The target is a histidine-containing phosphotransfer protein from Pentapetalae.

Target sequence: MLGFGADLLWADMNRLLAFLFHQGVLDEQFLQLQQLQDEASPNFVSEVVNIYFHESEKLLTNLRGLLMEREYKKMGIHLNQFMGSSSSIGAKRVTNVCVAFRAATDQSNRAGCLRALEMLEHEYCYLKNKLHELFQIEQQRALVAGVRYPV

Starting nanobody binder, numbered sequentially along its chain: DVQLVESGGGLVQPGGSLRLSCAASGRFLSVLNTGWFRQAPGKEREFVVAIDGDGSTYDAVSLEGRFTISRDNAKNTVYLQINSLRPEDTAVYYCASQFGMGGYYGLPEESFAYWGQGTLVTVSS

In silico complex, binder last:
Amino acid sequence: MLGFGADLLWADMNRLLAFLFHQGVLDEQFLQLQQLQDEASPNFVSEVVNIYFHESEKLLTNLRGLLMEREYKKMGIHLNQFMGSSSSIGAKRVTNVCVAFRAATDQSNRAGCLRALEMLEHEYCYLKNKLHELFQIEQQRALVAGVRYPV
Amino acid sequence: DVQLVESGGGLVQPGGSLRLSCAASGRFLSVLNTGWFRQAPGKEREFVVAIDGDGSTYDAVSLEGRFTISRDNAKNTVYLQINSLRPEDTAVYYCASQFGMGGYYGLPEESFAYWGQGTLVTVSS
């Protein structure tokens, strides 16, 4: 009994991860992030990702406002930050949209920026939902296994 | 939430050396670019030096290599070694960080999301 439910949840977690890697939503950097989690930092991945969510949502709000005011130079600064934080957690599709968005801001291409912002919001929301799903599976697995720091 | 606390500032004589410390909360240094900025009285804050999660360093060319950054991951601490101190080095020194594994994200202060309170270095004239 003990461990059987945890084994099924572990398998579900790995299936979701493999799916996200196959789709290109995540890349190898996410695995490196997971490798930093240990007994001394048992919630490290979720803590980093939650900081990333908070920063990303502030950046998205700021980008929409700056686009309405046509502040393309300031948008580029925010996009550089978004690209950096996204790549640090292995958010490959979000990173790629940020690169394309940066190119549109460099050209002061308002229509391109609007389309890129919509795509960025879509890809970010997809990523956030999938990472929440991953963390919910991990949290449930920890509760079944009786670990000290459930996620 | 990333928190940064600087220490090690104080009064020093010209030609002396000083080591500043920046202690980070959690074990986040390996996923951060961490750097030092300074602000002299009446001047804008300026970039000094940074180190990324892989250990590569980036420094301001105008400071002529007198400023060396290093990291101790076991202590969650980044250090700034300042050599051959000059009166114009008098400033509040700030530790700052951004998510990243390299210098891809730029080094202007607007790119850094987390800041310490600062530590004052005074070089007697």
């Amino acid at each position: 009994m003990l461990g059987f439910g945890a084994d099924l949840l572990w398998a579900d977690m790995n299936r979701l991860l493999a799916f996200l890697f196959h789709q290109g939503v995540l890349d190898e950097q996410f695995l490196q992030l997971q490798q930093l989690q240990d007994e001394a930092s048992p919630n490290f991945v979720s803590e980093v990702v939650n900081i990333y969510f908070h920063e990303s949502e502030k950046l998205l709000t700021n980008l929409r406002g700056l686009l309405m005011e046509r502040e393309y130079k300031k948008m580029g600064i925010h996009l550089n930050q978004f690209m950096g934080s996204s790549s640090s957690i292995g958010a490959k599709r979000v990173t790629n949209v940020c690169v394309a968005f940066r190119a549109a801001t460099d050209q002061s291409n308002r229509a391109g920026c609007l389309r890129a912002l919509e795509m960025l919001e879509h890809e970010y929301c997809y990523l956030k939902n999938k990472l929440h799903e991953l963390f919910q599976i991990e949290q449930q697995r920890a509760l079944v296994a009786g670990v000290r720091y459930p996620v | 939430d990333v928190q940064l606390v600087e220490s090690g500032g104080g009064l020093v004589q010209p030609g002396g050396s000083l080591r500043l410390s920046c202690a980070a909360s959690g074990r986040f240094l390996s996923v951060l670019n961490t750097g030092w900025f300074r602000q002299a009285p009446g001047k804008e804050r300026e970039f000094v030096v940074a180190i990324d999660g892989d250990g590569s360093t980036y420094d301001a060319v105008s400071l002529e290599g007198r400023f060396t950054i290093s990291r101790d991951n076991a202590k969650n601490t980044v250090y700034l070694q300042i050599n051959s101190l000059r009166p114009e080095d008098t400033a509040v020194y700030y530790c700052a960080s951004q998510f990243g594994m390299g210098g891809y994200y730029g080094l202007p202060e607007e790119s850094f999301a987390y800041w310490g309170q600062g530590t004052l270095v005074t070089v007697s004239s």

Every structure and binding outcome here is a computed prediction, and none has been measured.

## Trial 1: positions 105 and 110

Q: What follows from threonine in place of Tyr105 and aspartate in place of Glu110, both in the binder's CDR3?

A: Predicted affinity falls, so the starting sequence remains the working design. Tyr105 lies against target Gly84 and hydrogen-bonds to its backbone and to target Ser87, while Glu110 only grazes target Ile77 and Gln81. The variant cannot be placed reliably. Shorter side chains may fail to reach, though neither mutation can be singled out.

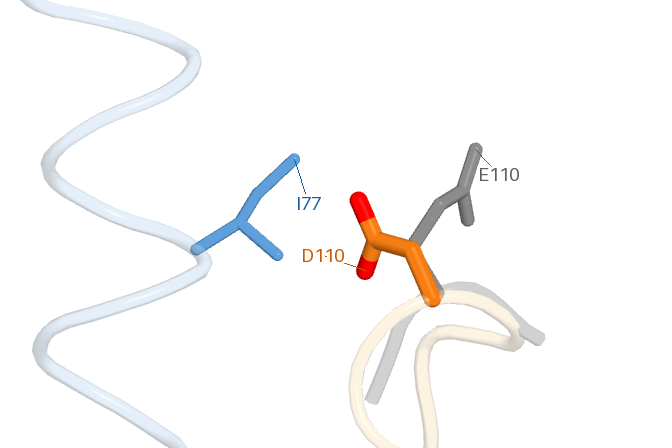
Aspartate in place of Glu110 near target Ile77, overlaid on the earlier pose, with the old side chain gray, the new one orange and the target blue. Only one of the repeated predictions is pictured each time, with dashes for its possible hydrogen bonds; the description keeps to bonds found in a majority of the models.

## Trial 2: position 110

Q: What about asparagine in place of Glu110, alone?

A: This is expected to hurt, and is dropped. The model settles on no dependable pose. Both replacements tried here are shorter than glutamate, so length may matter, but its faint contacts with target Ile77 and Gln81 explain little.

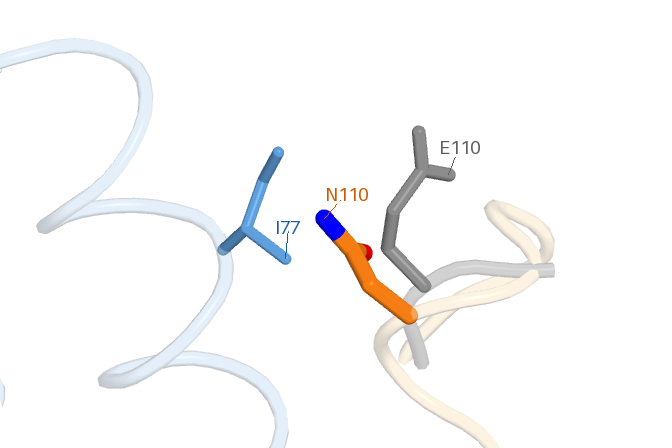
Asparagine in place of Glu110, with target Ile77.

## Trial 3: position 114

Q: How does leucine in place of Tyr114, in CDR3, fare?

A: Predicted binding is much weaker, and the tyrosine stays. It brushes target Ile51 and Glu55, whereas with leucine the binder's placement becomes uncertain. A ring with a hydroxyl plausibly suits this mixed hydrophobic and acidic spot better than a branched hydrocarbon.

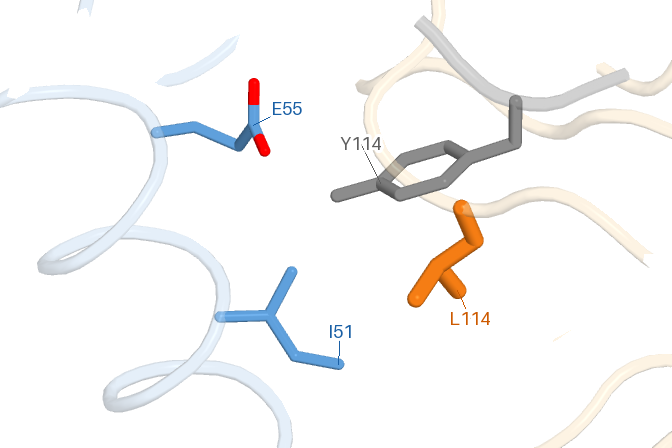
Leucine in place of Tyr114, with target Ile51 and Glu55.

## Trial 4: position 104

Q: What does arginine in place of Tyr104, in CDR3, do?

A: Predicted affinity is essentially unchanged, and the mutation is not kept. Tyrosine skims target Met83, and arginine finds no lasting partner. Binder Tyr105 gains packing against target Ser87, but binder Phe99 leaves target Val48 and binder Asp1 nears the like charge of target Glu55. These shifts may cancel.

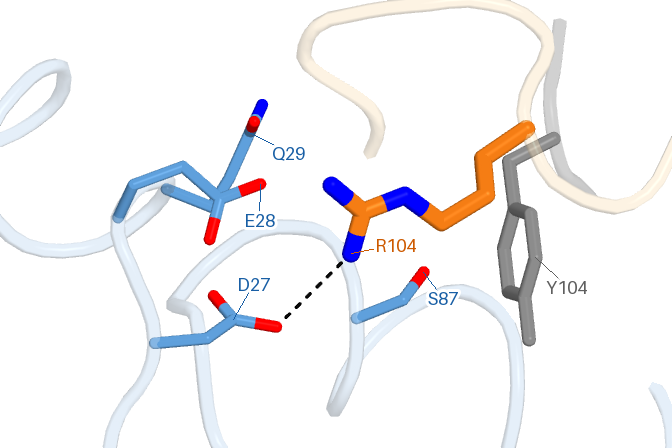
Arginine in place of Tyr104, with target Asp27, Glu28, Gln29 and Ser87, the old binder overlaid on the new pose.

## Trial 5: positions 28, 31 and 99

Q: What happens with arginine in place of Phe28 and proline in place of Val31 in CDR1, plus tyrosine in place of Phe99 in CDR3?

A: The variant is expected to be a far weaker binder and is set aside. The original residues together cover target Phe44, Val48 and Ile51, with Phe99 also reaching target Glu55 and Ser85. No trustworthy pose remains. Charge and a hydroxyl probably suit this greasy patch poorly, and proline may distort the loop, but the effects cannot be separated.

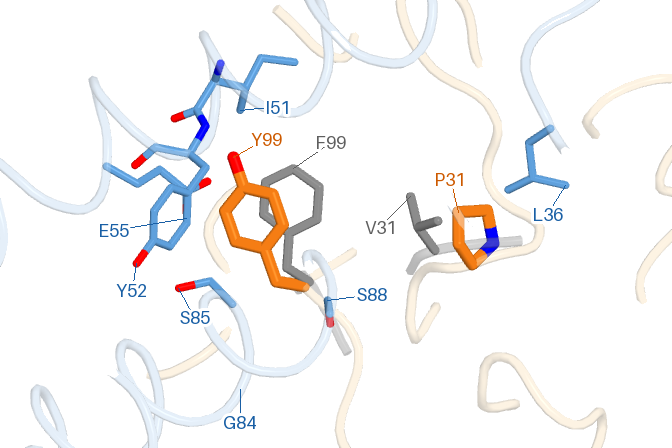
Tyrosine in place of Phe99 and proline in place of Val31, overlaid on the earlier pose, with target residues including Leu36, Ile51 and Tyr52.

## Trial 6: positions 28, 99 and 114

Q: And arginine in place of Phe28, tyrosine in place of Phe99 and lysine in place of Tyr114?

A: Predicted affinity falls sharply, leaving the working design as it is. All the original rings meet target Ile51, and the variant has no clear placement. Lysine could in principle pair with target Glu55, but any benefit seems outweighed by making the hydrophobic contact surface more polar.

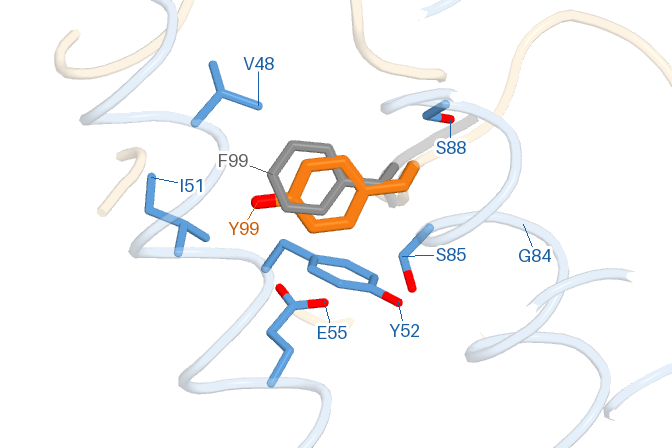
Tyrosine in place of Phe99, overlaid on the earlier pose, with target residues including Val48, Ile51 and Tyr52.

## Trial 7: position 32

Q: What comes of phenylalanine in place of Leu32, in CDR1?

A: It is expected to enhance affinity and joins the working design. Leucine has no consistent contact, while phenylalanine just reaches target Ile51. Binder Val2 now rests against Ile51 too, and binder Phe99 against target Ser88. The ring may act mainly by settling its neighbors onto the target.

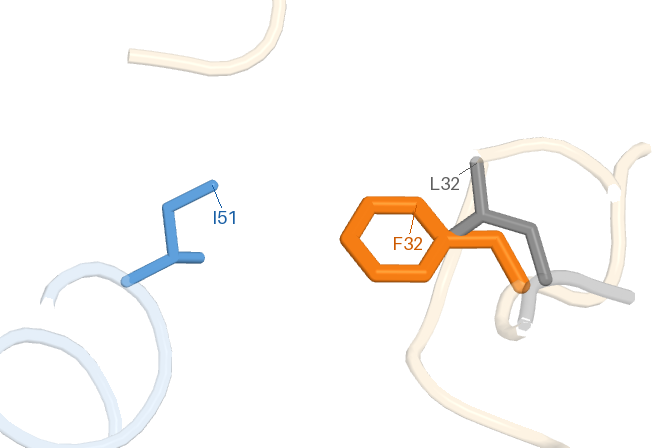
Phenylalanine in place of Leu32, with target Ile51.

## Trial 8: positions 104 and 105

Q: How do asparagine in place of Tyr104 and leucine in place of Tyr105 perform?

A: They are expected to hurt badly, and both tyrosines stay. Asparagine keeps light contact with target Asn80 and Gly84 and adds Gln81, but leucine loses Tyr105's packing against Gly84. Binder Phe99 trades target Glu55 for Ile89, and binder Gly100 loses its backbone hydrogen bond to target Ser88. Removing both rings seems to unseat CDR3.

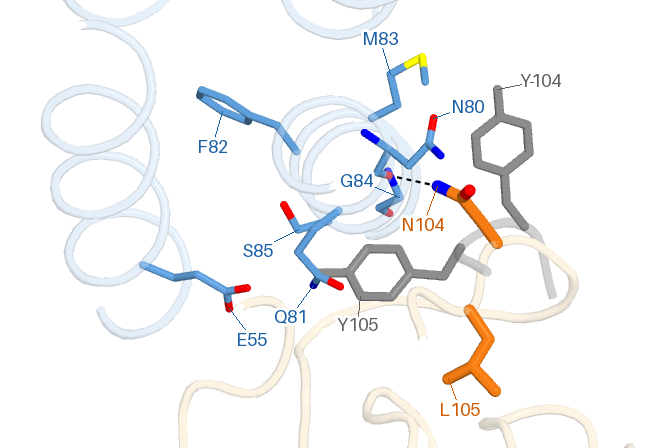
Asparagine in place of Tyr104 and leucine in place of Tyr105, with target residues including Asn80, Gln81 and Gly84.

## Trial 9: position 27

Q: What is the effect of isoleucine in place of Arg27, in CDR1?

A: Predicted binding is far weaker, so arginine is retained. It hydrogen-bonds to target Ser41 in the working design and forms a salt bridge with target Asp38 in the starting one. Isoleucine can do neither, which may be why the model no longer finds a secure pose.

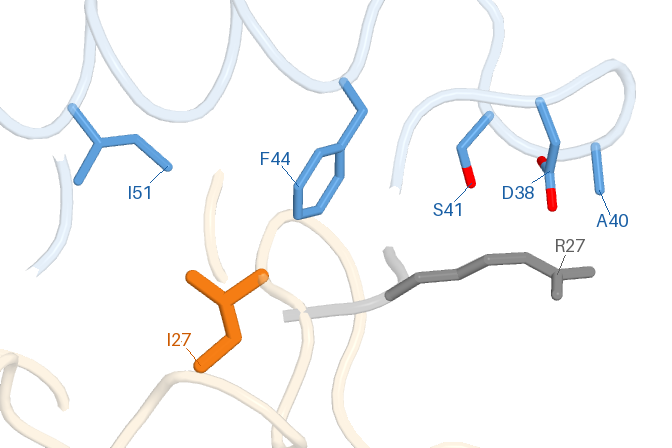
Isoleucine in place of Arg27, overlaid on the earlier pose, with target residues including Asp38, Ala40 and Ser41.

## Trial 10: positions 99, 104 and 111

Q: What about tyrosine in place of Phe99, arginine in place of Tyr104 and proline in place of Ser111, all in CDR3?

A: The set is expected to reduce affinity greatly and is discarded. Phe99 nestles among target Val48, Ile51, Tyr52, Glu55, Ser85 and Ser88, while Tyr104 and Ser111 make only glancing contacts. The variant's pose is unresolved. An added hydroxyl may not fit that snug site, though Tyr99 is never tested alone.

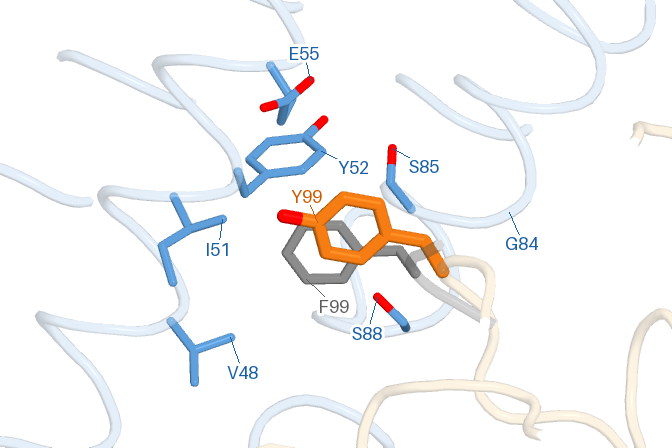
Tyrosine in place of Phe99, with target residues including Tyr52, Ser85 and Ser88.

## Trial 11: position 113

Q: What does proline in place of Ala113, in CDR3, bring?

A: Predicted affinity rises, and proline is carried forward. Alanine only skims target Glu55 and Gln81, whereas proline sits firmly against Gln81. Binder Arg27 also regains its salt bridge with target Asp38. Proline's ring adds surface and restricts the backbone, which may steady the loop.

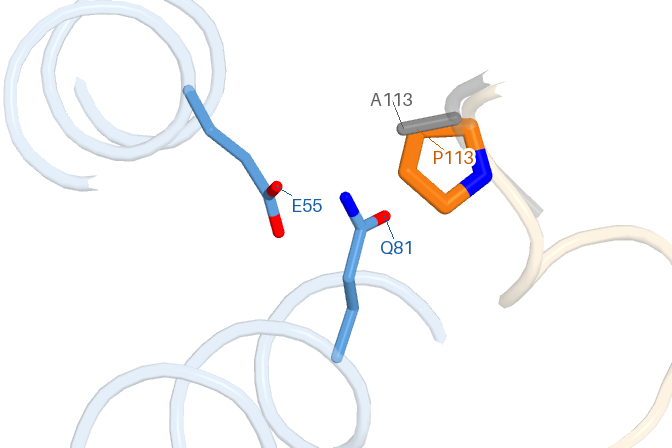
Proline in place of Ala113, with target Glu55 and Gln81.

## Trial 12: positions 28, 100 and 114

Q: How do tryptophan in place of Phe28, alanine in place of Gly100 and phenylalanine in place of Tyr114 fare?

A: The variant is expected to be a weaker binder and is not adopted. Tryptophan keeps target Ile51 but loses Glu47 and Val48. Alanine preserves the backbone bond to target Ser88. Phe114, lacking a hydroxyl, exchanges a hydrogen bond with target Glu55 for packing against Ile51 and Glu55. Binder Glu110 gains a backbone bond to target Gln81, but binder Phe99 loses target Val48 and Glu55. The losses apparently dominate.

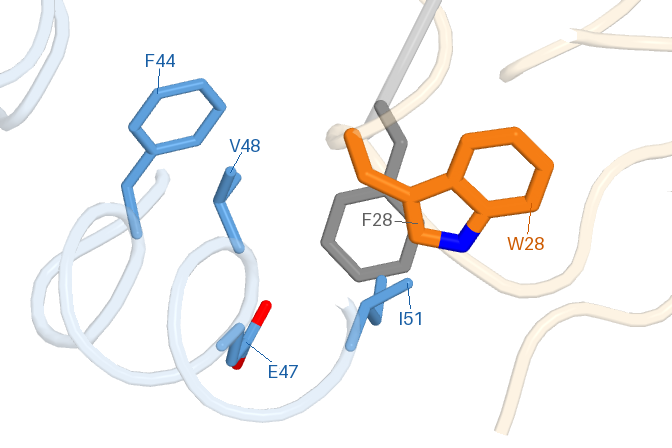
Tryptophan in place of Phe28, with target Phe44, Glu47, Val48 and Ile51.

## Trial 13: positions 32, 102 and 114

Q: What results from tyrosine in place of Phe32, alanine in place of Gly102 in CDR3 and tryptophan in place of Tyr114?

A: Predicted affinity falls steeply, and none is kept. Position 32 still grazes target Ile51, and position 102 still lacks a stable partner. Tryptophan leans on target Ile51 and Glu55 but gives up the hydrogen bond to Glu55, and binder Pro113 takes over from Phe99 against that glutamate. The lost bond may contribute, although the contacts hardly explain so large a change.

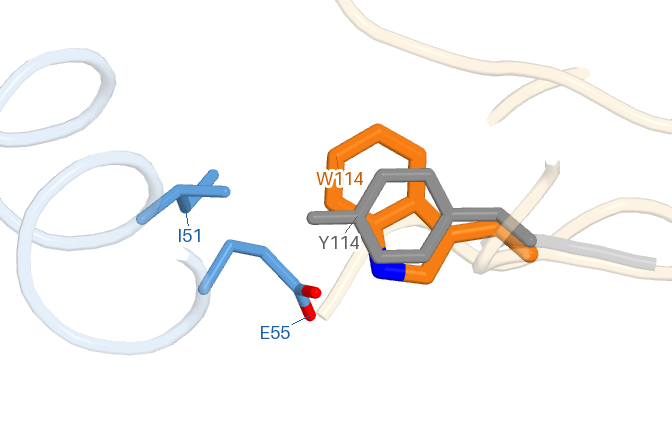
Tryptophan in place of Tyr114, with target Ile51 and Glu55.

## Trial 14: position 32

Q: What happens with histidine in place of Phe32?

A: It is expected to hurt severely, so phenylalanine stays. The light contact with target Ile51 gives way to an uncertain pose. Considering the leucine and tyrosine variants too, this position seems to prefer a large, wholly nonpolar ring.

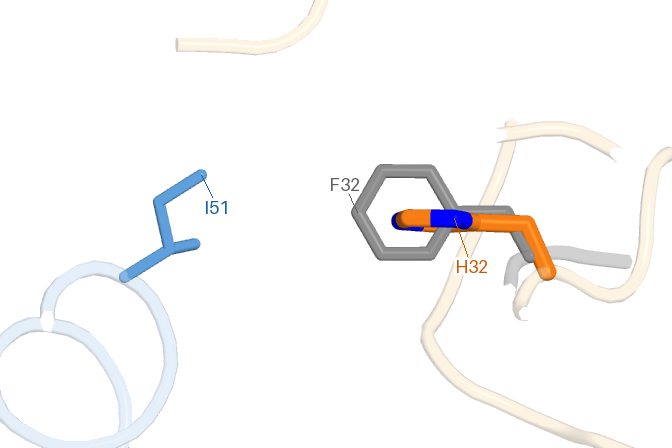
Histidine in place of Phe32, with target Ile51.

## Trial 15: positions 30 and 111

Q: What about arginine in place of Ser30, in CDR1, with aspartate in place of Ser111?

A: Predicted binding is stronger, and both enter the working design. Serine at 30 merely brushes target Leu36 and Phe44, while arginine lies along both and hydrogen-bonds to Leu36's backbone. Position 111 shifts its faint contact from target Ile77 and Gln81 to Asn80. Binder Tyr114 gains packing against target Glu55, though binder Arg27 loses its salt bridge and binder Phe28 leaves target Val48. Arginine's long stem and polar tip offer a plausible explanation, but neither mutation is tested separately.

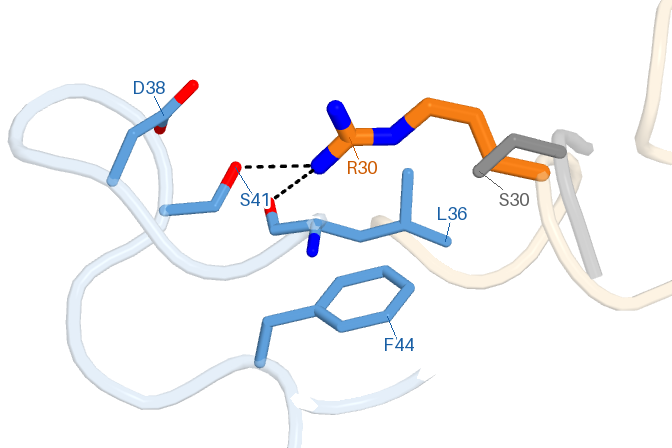
Arginine in place of Ser30, with target Leu36, Asp38, Ser41 and Phe44.

## Trial 16: positions 100 and 113

Q: How does the binder respond to tryptophan in place of Gly100 and aspartate in place of Pro113?

A: Predicted affinity falls a long way, and the pair is rejected. Gly100 bonds through its backbone to target Ser88, and Pro113 rests on target Gln81. The variant has no convincing pose. Tryptophan may be too bulky for so close an approach, and aspartate gives up proline's rigidity; either could be responsible.

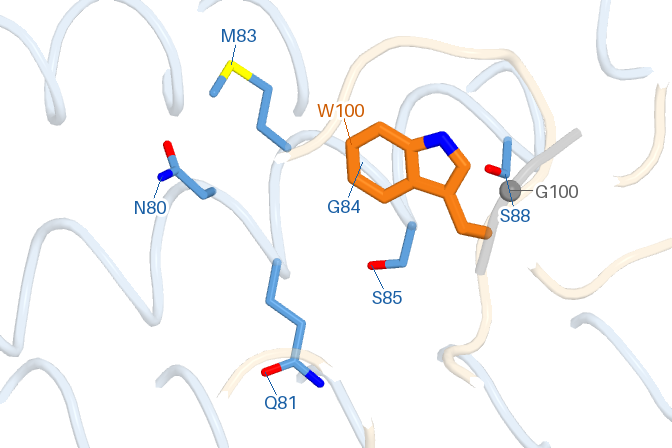
Tryptophan in place of Gly100, with target residues including Gly84, Ser85 and Ser88.

## Trial 17: position 103

Q: What does tyrosine in place of Gly103, in CDR3, do alone?

A: It is expected to reduce affinity sharply, and the working design is unchanged. Neither residue holds a contact with the target, and binder Phe28 actually gains target Glu47 and Val48. The contacts do not account for this result.

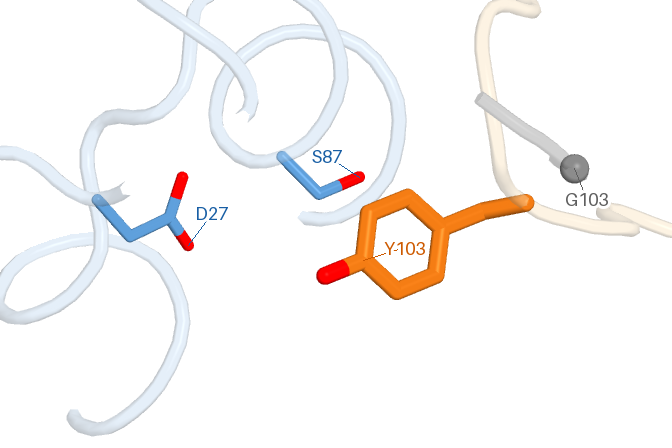
Tyrosine in place of Gly103, with target Asp27 and Ser87.

## Trial 18: positions 33, 103 and 108

Q: And tyrosine in place of Gly103 together with isoleucine in place of Asn33, in CDR1, and serine in place of Pro108, in CDR3?

A: This combination is expected to help, and all are kept. Positions 33 and 108 have no regular target contact before or after, and Tyr103 only just meets target Ser87. However, binder Gly102 gains a backbone hydrogen bond to target Ser88, and binder Tyr104 settles against target Thr95. Since Tyr103 alone is predicted to hurt, one or both companions may reshape the loop to accommodate it.

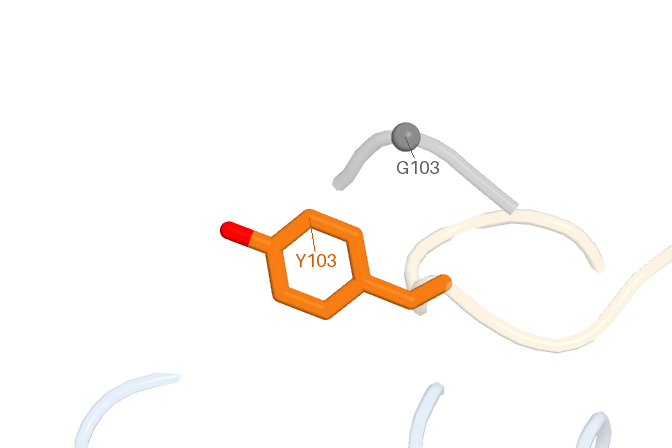
Tyrosine in place of Gly103, the old binder overlaid on the new pose, with no target residue near enough to draw.

## What the predictions favor

The best design comes from trial 18 and carries Arg30, Phe32, Ile33, Tyr103, Ser108, Asp111 and Pro113. Its interface is modelled with confidence, and it is expected to be a far stronger binder than the start.

Final sequence: DVQLVESGGGLVQPGGSLRLSCAASGRFLRVFITGWFRQAPGKEREFVVAIDGDGSTYDAVSLEGRFTISRDNAKNTVYLQINSLRPEDTAVYYCASQFGMGYYYGLSEEDFPYWGQGTLVTVSS

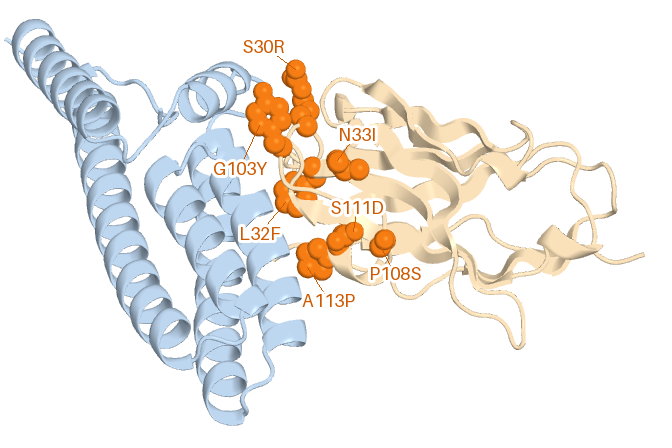
The final complex, with the target pale blue, the binder pale orange and side chains that differ from the start as orange spheres.

The predictions favor nonpolar cover for target Phe44, Val48 and Ile51, supplied by binder Val2, Phe28, Val31 and Phe99, with Phe32 in support. Phe99 also reaches target Tyr52, Glu55, Ser85 and Ser88. Target Ser88 takes backbone hydrogen bonds from binder Gly100, Met101 and Gly102, which suggests keeping the flanking positions small, while Met101 lies against target Gln29, Gln32 and Leu33.

Around this core, the predictions favor long side chains with polar tips: binder Arg27 at target Ala40 and Ser41, and binder Arg30 at target Leu36. Binder Tyr114 offers target Glu55 both a ring and a hydroxyl, binder Pro113 fits against target Gln81, and binder Tyr104 covers target Met83 and Thr95.

Single mutations argue against isoleucine at binder position 27, histidine at 32, asparagine at 110, leucine at 114 and tyrosine at 103 without its companions. Combined mutations suggest, less firmly, avoiding charge at 28, a hydroxyl at 99, bulk at 100 and loss of the ring at 105.